# Antibody Variants Against a TfoX N-terminal Domain-Containing Protein

The target is the TfoX N-terminal domain-containing protein from Microbacterium, and the binder is an antibody Fv, numbered sequentially along each chain.

Target sequence: MAESGLEEKRMFGTRAFLLNGRILVGTRKAGVLLVRVSEERGTELLTEPGVSVAVMGKKSMGASWLDIDPAVIEADEELMFWVDAARESAAD

Starting antibody, heavy then light chain: VH: QVQLVESGGGLIQPGGSLRLSCAASGFTFSDYRMSWVRQAPGKGLEWVSVILKGGNSFYADSVKGRFTISRDNSKNTLYLQMNSLRAEDTAVYYCARFQEDGLTLAYWGQGTLVTVSS VL: QSALTQPPSASGSPGQSVTISCTGTSSDIGRRYDFSWYQQHPGKAPKLMIYEDSERPSGVPDRFSGSKSGNTASLTVSGLQAEDEADYYCSSYIYPTHRTVFGGGTKLTVL

In silico complex, binder last:
């Protein structure tokens, strides 16, 4: 599961995994996965079960920041979907 | 050895209900995601439903609102409640277990035949 | 209206190699999701032959091989034997919708 250029940092009260300095995914309280994507991609993904707009404190973060319920992530391939979605958005 | 044994198939009239069971053995049932897959006579495989380890469930559009997948981990049993049955639901119904930590159906039961006919 | 397209049939003589294709109807399938392959003999349950594009479960002979290029997966059966005559289905698990999709199946005939 190790990738070249991948690193872990503590950010925004969460742990985050970065690729070459770009935020890919992070974990929040209760194991919720925080994912940064493009606004367009986030709008698409928000129709799926277990996907919601992240709220940090009192602020809704918009469709670019998604909270993913851990109950819908059971396999490594499912986690990698979110890592890949973040990577693709960062490349744009 | 992993075993999956489906039961509860049979002949039913359109609009009727039927509950399928799948008895599991040879593995820790609660650790695995499970699916139902069906195959109409002479046709290909059609995914029906999946239930995750925690109980979250997802359905093919053709059965959504009519079928309910469930599991009883204390009995090592997977269920499919089928309501408002239609002729196009006629098929062999397979119970299938996913690979550990994977998204493919590694183990399959023998299937149980459901025939929906007047 | 499968998201995966397979030829309905394929054939080969004993000892030959046969390749069965499987193409996703959108480019997302090959890019985001792995392919798997199932073998089914008449009257029997399907058997997993290939997962994660190219991996074989224990007990599957190495004359079965899988590969992927773009959104097209291939199952190659080399050294074809009479018992390889069966239906073959490709499949992907679509996340985040949690749907398993199957191709329409390919009937492999050993001549």
């Amino acid at each position: 599961m190790a990738e070249s250029g991948l690193e872990e940092k503590r950010m925004f009260g969460t742990r985050a995994f970065l690729l070459n300095g770009r935020i890919l995914v992070g974990t929040r309280k209760a194991g919720v996965l925080l994912v940064r994507v493009s606004e367009e991609r986030g709008t698409e993904l928000l129709t799926e079960p277990g996907v919601s707009v992240a709220v940090m404190g009192k602020k809704s973060m918009g469709a670019s920041w998604l909270d993913i319920d851990p109950a819908v992530i059971e396999a490594d391939e499912e986690l990698m979907f979110w890592v890949d979605a973040a990577r693709e958005s960062a490349a744009d | 050895q992993v075993q999956l044994v489906e039961s509860g198939g049979g002949l039913i009239q359109p609009g009727g209900s039927l509950r399928l069971s799948c008895a599991a053995s040879g593995f820790t049932f609660s650790d695995y995601r499970m699916s139902w897959v069906r195959q109409a006579p002479g046709k290909g495989l059609e995914w029906v439903s999946v239930i995750l380890k925690g109980g979250n469930s997802f359905y093919a559009d053709s059965v959504k609102g009519r079928f309910t997948i469930s599991r009883d981990n204390s009995k090592n049993t997977l269920y499919l409640q089928m309501n408002s049955l239609r002729a196009e639901d006629t098929a062999v119904y397979y119970c299938a277990r996913f690979q550990e930590d994977g998204l493919t159906l590694a183990y399959w039961g023998q299937g149980t035949l459901v025939t929906v006919s007047s | 209206q499968s998201a995966l397209t397979q030829p309905p049939s394929a054939s080969g003589s004993p000892g030959q190699s046969v390749t069965i294709s499987c193409t996703g109807t959108s480019s997302d399938i090959g890019r985001r999701y792995d392919f798997s392959w199932y073998q089914q003999h008449p009257g029997k349950a399907p058997k997993l032959m290939i997962y994660e594009d190219s991996e074989r479960p224990s007990g599957v002979p190495d004359r079965f091989s899988g590969s992927k290029s773009g959104n097209t997966a291939s199952l190659t059966v080399s050294g074809l034997q009479a018992e390889d005559e069966a239906d073959y289905y490709c499949s992907s698990y679509i996340y985040p919708t949690h749907r398993t999709v199957f191709g329409g199946g390919t009937k492999l005939t050993v001549l």

The structures and binding effects described here all come from computation; none has been measured.

## Heavy Asp101 to Trp with Light Arg32 to Glu

Does replacing heavy Asp101, in CDR-H3, with Trp and light Arg32, in CDR-L1, with Glu damage predicted binding to the target?

It does; predicted binding suffers badly, and the starting antibody remains the template. There, heavy Asp101 only grazes the target's Ala75, while light Arg32 sits near the target's Arg41, a pairing of like charges. Glu might seem to cure that repulsion, yet the model finds no dependable position for either new side chain. One possible reason is that the wider site is rich in acids, so giving up a positive charge costs more than it gains. The bulky Trp may share the blame, since the two replacements are not separated.

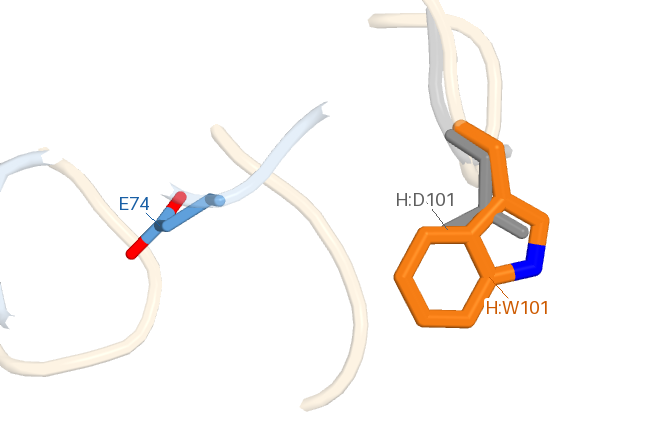
Heavy Asp101 to Trp, with the old side chain gray, the new one orange and the target's Glu74 blue, the variant being laid onto the earlier design's pose. In every panel, a dashed line is a polar contact in that particular model; the description keeps to bonds found in a majority of the models.

## Heavy Phe58 to Tyr with Light Thr97 to Ser

In which direction do heavy Phe58 to Tyr, in CDR-H2, and light Thr97 to Ser, in CDR-L3, shift predicted affinity?

Neither direction; predicted affinity is about the same, and the template is kept. Heavy Phe58 lies against the target's Pro49, and Tyr58 does likewise. Light Thr97 lightly brushes the target's Glu48, and so does Ser97. Both replacements are conservative, which probably explains the small effect: Tyr keeps the aromatic ring, and Ser keeps the hydroxyl group.

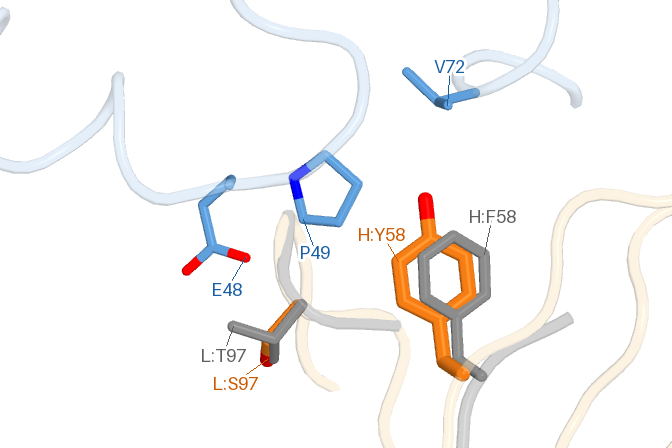
Heavy Phe58 to Tyr and light Thr97 to Ser, shown with the target's Glu48, Pro49 and Val72.

## Heavy Asp101 to Leu with Light Tyr95 to Trp

Which way does predicted affinity move when heavy Asp101 becomes Leu and light Tyr95, in CDR-L3, becomes Trp?

Downward, and steeply; the template does not change. Light Tyr95 is a busy residue. Its side chain hydrogen-bonds to the backbone of the target's Val72 and to Trp82, and it also lies against Glu78, Phe81 and Trp82. Heavy Asp101 has only its slight touch on Ala75. Neither replacement settles into a trustworthy position. Trp is larger than Tyr, so it may not fit a space already filled by that many contacts, although Leu101 could also contribute.

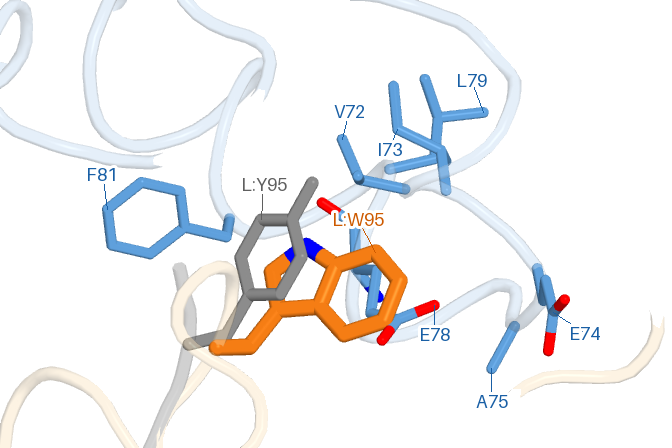
Light Tyr95 to Trp, laid onto the earlier design's pose, with the target's Val72, Ile73, Glu74, Ala75, Glu78, Leu79 and Phe81.

## Heavy Leu52 to Lys with Heavy Gly102 to Asn

Do heavy Leu52 to Lys, in CDR-H2, and heavy Gly102 to Asn, in CDR-H3, damage predicted binding?

They do; predicted binding suffers, and the template stands. Heavy Leu52 rests against the target's Glu74, whereas Gly102 has no lasting contact with the target. On charge alone, Lys beside Glu74 looks attractive, but the model does not place either new side chain reliably. The contacts therefore leave the loss unexplained. They do show that an opposite charge nearby is no guarantee of a better prediction.

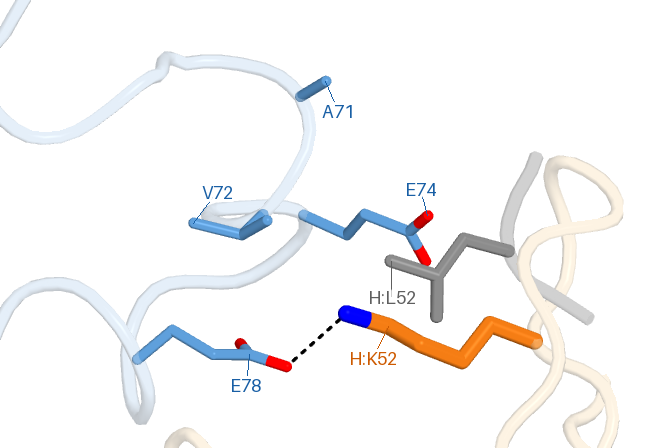
Heavy Leu52 to Lys, shown with the target's Ala71, Val72, Glu74 and Glu78.

## Light Tyr95 to Trp with Light Thr97 to His

Predict the direction in which light Tyr95 to Trp and light Thr97 to His, both in CDR-L3, shift affinity.

Downward; predicted affinity drops sharply, and the template is retained. Tyr95 again gives up its place among Val72, Glu78, Phe81 and Trp82, and Thr97 its light touch on Glu48, with no firm position predicted for either replacement. Trp95 has now appeared with two different partners, with a large predicted loss each time. That strengthens the suspicion that the larger ring system is poorly accommodated, without proving it.

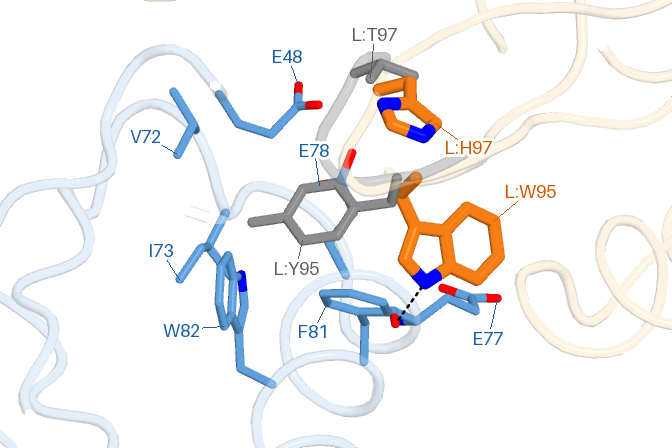
Light Tyr95 to Trp and light Thr97 to His, shown with the target's Glu48, Val72, Ile73, Glu77, Glu78, Phe81 and Trp82.

## Heavy Arg33 to Asp with Light Arg31 to Tyr

Which direction does predicted affinity take with heavy Arg33 to Asp, in CDR-H1, and light Arg31 to Tyr, in CDR-L1?

Downward, by a large margin; the template is unchanged. Heavy Arg33 forms salt bridges with the target's Glu74 and Glu78, and light Arg31 forms one with Glu88. The variant removes both positive charges and offers no well-defined contacts in return. The likely reason is electrostatic: Asp33 would face two glutamates with a charge like their own, and Tyr31 cannot form a salt bridge. How the loss divides between the two is unknown.

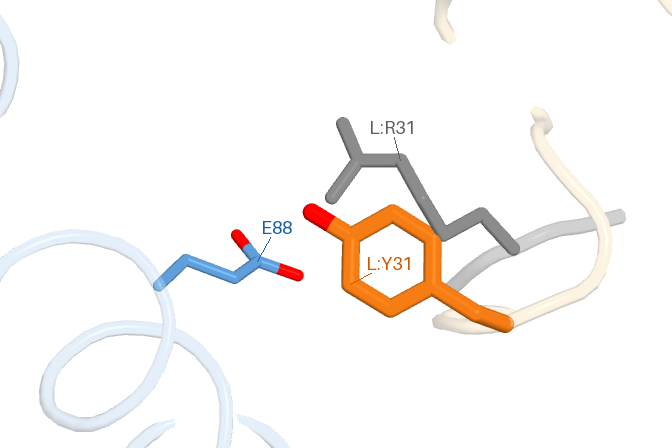
Light Arg31 to Tyr, laid onto the earlier design's pose, with the target's Glu88.

## Heavy Asp101 to Glu with Light Arg31 to Leu

Do heavy Asp101 to Glu and light Arg31 to Leu damage predicted binding to the target?

They do; predicted binding suffers, though less severely than in the previous variant, and the template stays. Glu101 keeps the negative charge of Asp101 on a slightly longer side chain. Leu31 is the bigger chemical change, because an uncharged side chain cannot replace the salt bridge to the target's Glu88. That lost charge is a plausible cause, but the model is unsure where either new side chain goes, and the pair is tested only together.

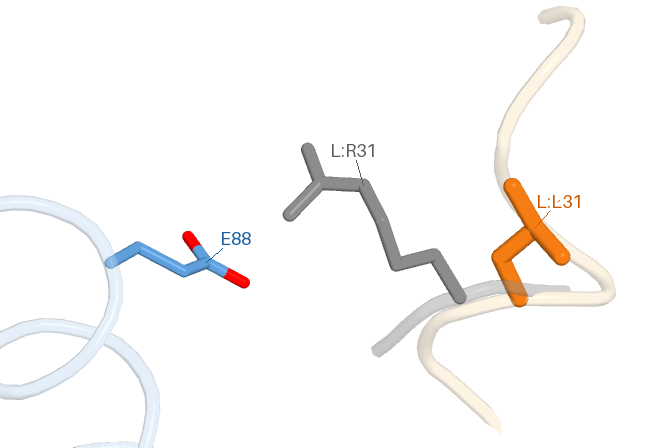
Light Arg31 to Leu, shown with the target's Glu88.

## Heavy Gly54 to Tyr with Light His98 to Glu

In which direction do heavy Gly54 to Tyr, in CDR-H2, and light His98 to Glu, in CDR-L3, shift predicted affinity?

Downward; predicted affinity falls a long way, and the template remains. Light His98 hydrogen-bonds through its side chain to the backbone of the target's Val72 and to Glu78, and also lies against Val72. Heavy Gly54 merely skims Glu74. No convincing placement emerges for Tyr54 or Glu98. Putting a second acid beside Glu78 probably invites repulsion, though Tyr54 may also do harm.

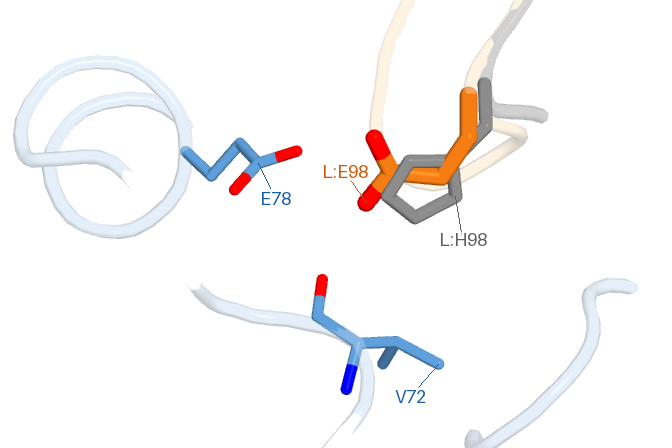
Light His98 to Glu, laid onto the earlier design's pose, with the target's Val72 and Glu78.

## Heavy Leu52 to Ile with Heavy Leu103 to Asn

Which way does predicted affinity go with heavy Leu52 to Ile, in CDR-H2, and heavy Leu103 to Asn, in CDR-H3?

Downward; the template is kept. Heavy Leu52 touches the target's Glu74, and heavy Leu103 nestles against Ala75, Glu77 and Glu78. The new side chains have no clear predicted positions. Asn is more polar than Leu, so it may bury less comfortably against Ala75. Ile is closer to the original, but the variant does not show whether it is harmless.

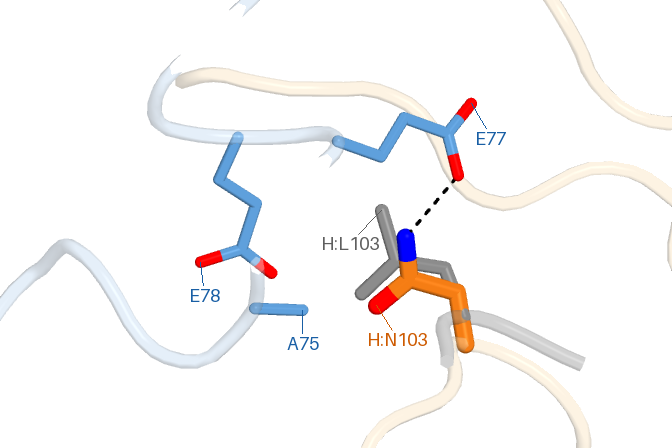
Heavy Leu103 to Asn, shown with the target's Ala75, Glu77 and Glu78.

## Heavy Gly54 to Tyr with Light Thr97 to Asn

Do heavy Gly54 to Tyr and light Thr97 to Asn damage predicted binding?

They do; predicted binding suffers, and the template holds. Both original residues make only faint contact, Gly54 with the target's Glu74 and Thr97 with Glu48, and neither replacement gains a dependable one. Tyr54 has now been tried with two partners, and predicted binding is weaker both times. Gly has no side chain, so a large ring may simply be too much at this position.

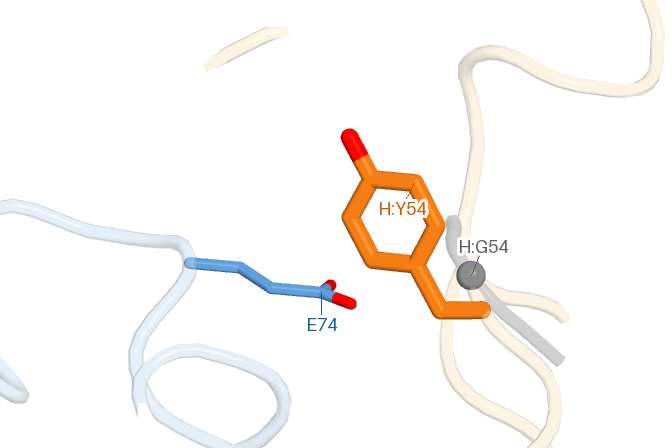
Heavy Gly54 to Tyr, shown with the target's Glu74.

## Heavy Gly54 to Ser with Light Thr97 to Lys

Predict the direction in which heavy Gly54 to Ser and light Thr97 to Lys shift affinity.

Upward; predicted affinity rises, and both replacements are carried forward in a new template. Ser54 touches the target's Ala71, its side chain hydrogen-bonds to the Ala71 backbone, and its own backbone hydrogen-bonds to Glu74. Lys97 settles against Glu48 and forms a salt bridge with it. Two faint contacts thus become definite ones, most likely because a small polar group and a positive charge suit their surroundings. Which matters more is not resolved.

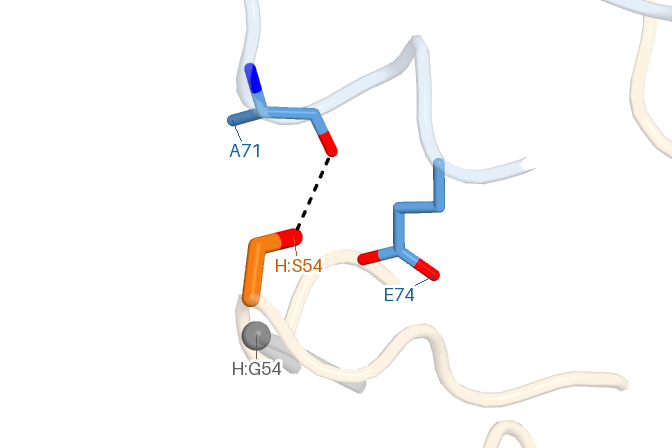
Heavy Gly54 to Ser, shown with the target's Ala71 and Glu74.

## Heavy Asn56 to Asp with Light Glu52 to Tyr

Which direction does predicted affinity move with heavy Asn56 to Asp, in CDR-H2, and light Glu52 to Tyr, in CDR-L2?

Downward; the template with Ser54 and Lys97 stays. The local picture would suggest otherwise. Light Glu52 sits near the target's Glu77, like charge to like, while Tyr52 rests against Glu77 and hydrogen-bonds to it. Asp56 touches Ala71 and Val72 as faintly as Asn56 does. The modelled contacts do not account for the loss, a reminder that a new hydrogen bond need not mean stronger predicted binding.

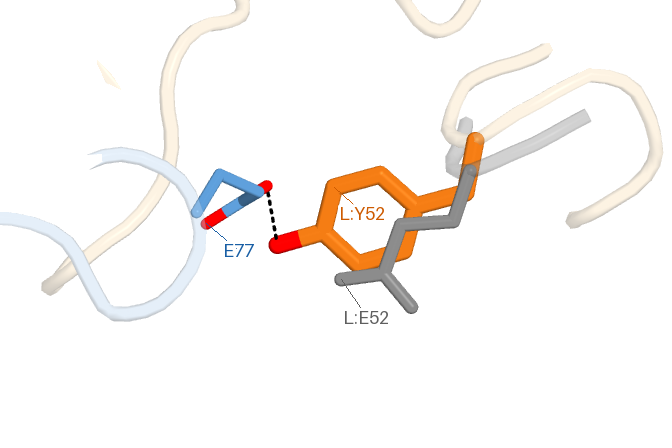
Light Glu52 to Tyr, shown with the target's Glu77.

## Heavy Ser54 to Thr with Light Pro96 to Leu

Do heavy Ser54 to Thr and light Pro96 to Leu, in CDR-L3, damage predicted binding?

They do, badly; the template is unchanged. Ser54 holds its hydrogen bonds to Ala71 and Glu74, and light Pro96 lies against the target's Glu48 and Phe81. The model cannot settle either replacement. Both new side chains are larger than the ones they replace, so crowding is a reasonable suspicion, at one position or both.

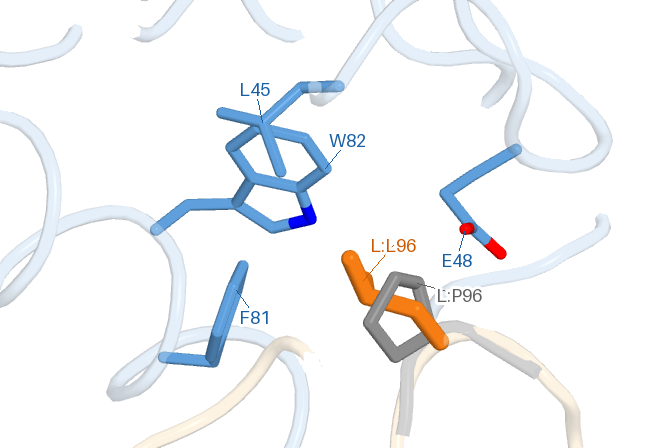
Light Pro96 to Leu, shown with the target's Leu45, Glu48, Phe81 and Trp82.

## Light Tyr93 to Phe with Light Tyr95 to His

In which direction do light Tyr93 to Phe and light Tyr95 to His, both in CDR-L3, shift predicted affinity?

Upward; predicted affinity increases, and both replacements join the template. Phe93 brushes the target's Glu78 just as Tyr93 does. At position 95, the hydrogen bond and contact with Trp82 disappear, while His95 keeps Glu78 and Phe81 and adds Glu77. Neighboring light Pro96 now reaches Trp82. His is smaller than Tyr and can carry positive charge, which may suit a spot beside two glutamates, but the effect of Phe93 is not isolated.

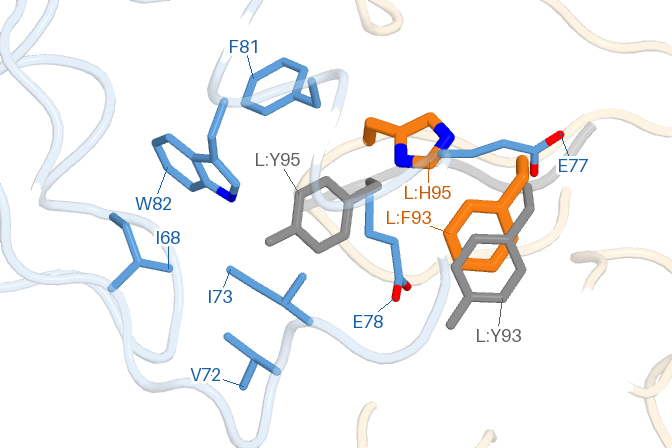
Light Tyr95 to His and light Tyr93 to Phe, shown with the target's Ile68, Val72, Ile73, Glu77, Glu78, Phe81 and Trp82.

## Light Arg32 to Leu with Light Pro96 to Trp

Which way does predicted affinity move with light Arg32 to Leu and light Pro96 to Trp?

Downward, and far; the template stays put. In it, Pro96 contacts the target's Leu45, Glu48, Phe81 and Trp82, while Arg32 just reaches Met80 and Asp84. Neither new side chain finds a position the model trusts. Trp is much bulkier than Pro and may not fit among those four residues, though the loss of Arg32's charge could matter as well.

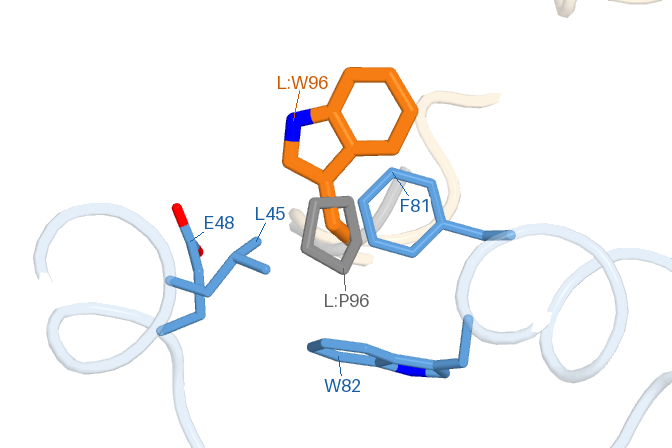
Light Pro96 to Trp, laid onto the earlier design's pose, with the target's Leu45, Glu48, Phe81 and Trp82.

## Heavy Asn56 to Val with Heavy Ala106 to Glu

Do heavy Asn56 to Val, in CDR-H2, and heavy Ala106 to Glu, in CDR-H3, damage predicted binding?

They don't; predicted binding improves, and both replacements enter the template. Val56 turns a glancing touch into a firmer contact with the target's Val72, a sensible match of nonpolar with nonpolar. Position 106 has no steady target contact before or after. Elsewhere, heavy Leu52 also reaches Val72, and light Arg31 moves away from Arg41, meets Phe81 and gains a salt bridge with Asp84. In exchange, light Pro96 loses Trp82, and light His98 no longer rests against Val72. Val56 has the clearer local explanation, but Glu106 cannot be ruled out.

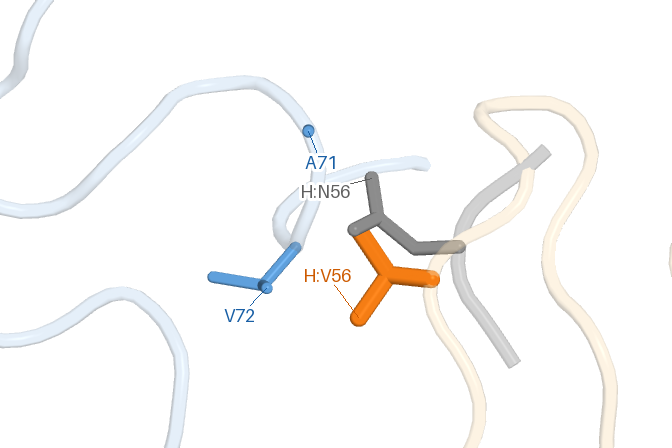
Heavy Asn56 to Val, shown with the target's Ala71 and Val72.

## The Best Predicted Design

This template is the best overall. It carries heavy Ser54, Val56 and Glu106 with light Phe93, His95 and Lys97, and its predicted binding is far better than that of the starting antibody. Confidence in its modelled interface is moderate.

Final antibody, heavy then light chain: VH: QVQLVESGGGLIQPGGSLRLSCAASGFTFSDYRMSWVRQAPGKGLEWVSVILKSGVSFYADSVKGRFTISRDNSKNTLYLQMNSLRAEDTAVYYCARFQEDGLTLEYWGQGTLVTVSS VL: QSALTQPPSASGSPGQSVTISCTGTSSDIGRRYDFSWYQQHPGKAPKLMIYEDSERPSGVPDRFSGSKSGNTASLTVSGLQAEDEADYYCSSFIHPKHRTVFGGGTKLTVL

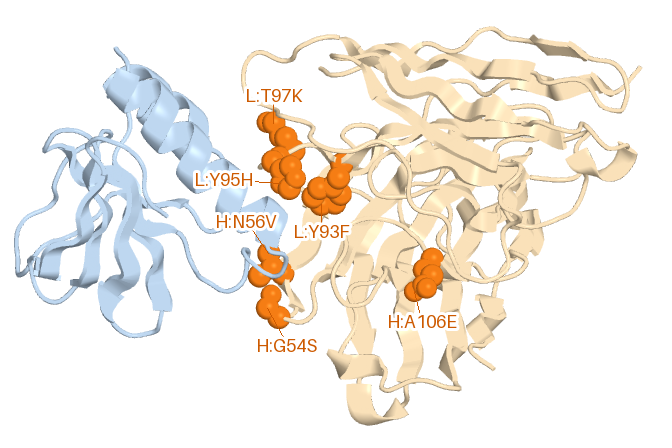
The whole final complex, with the target pale blue, the binder pale orange, and the side chains that differ from the start as orange spheres.

## What This Target Wants from a Binder

The predictions favor positive charge opposite the target's acids. Heavy Arg33 faces Glu74 and Glu78, light Arg31 faces Asp84 and Glu88, and light Lys97 faces Glu48. Variants that remove either arginine are predicted to bind less well, always alongside a second replacement. Light Arg32 also seems worth keeping, with the same doubt.

In CDR-H2, position 54 favors something small: Ser fares well, while Tyr and Thr appear only in losing pairs. Val at 56 suits Val72, and an aromatic ring at 58 suits Pro49, whether Phe or Tyr. Leu at heavy 52 and 103 is best left alone on present evidence.

In CDR-L3, His95 is favored beside Glu77, Glu78 and Phe81, and Trp there is best avoided. Compact Pro96 looks preferable to Leu or Trp, and His98 to Glu. Light Tyr33, never varied, contacts Glu77, Met80 and Phe81 and hydrogen-bonds to the Phe81 backbone and Asp84, so it merits caution.

Above all, the predictions advise against placing acids beside the target's glutamates or forcing bulk into tight positions. Because replacements come in pairs, each of these preferences is a lead to test singly.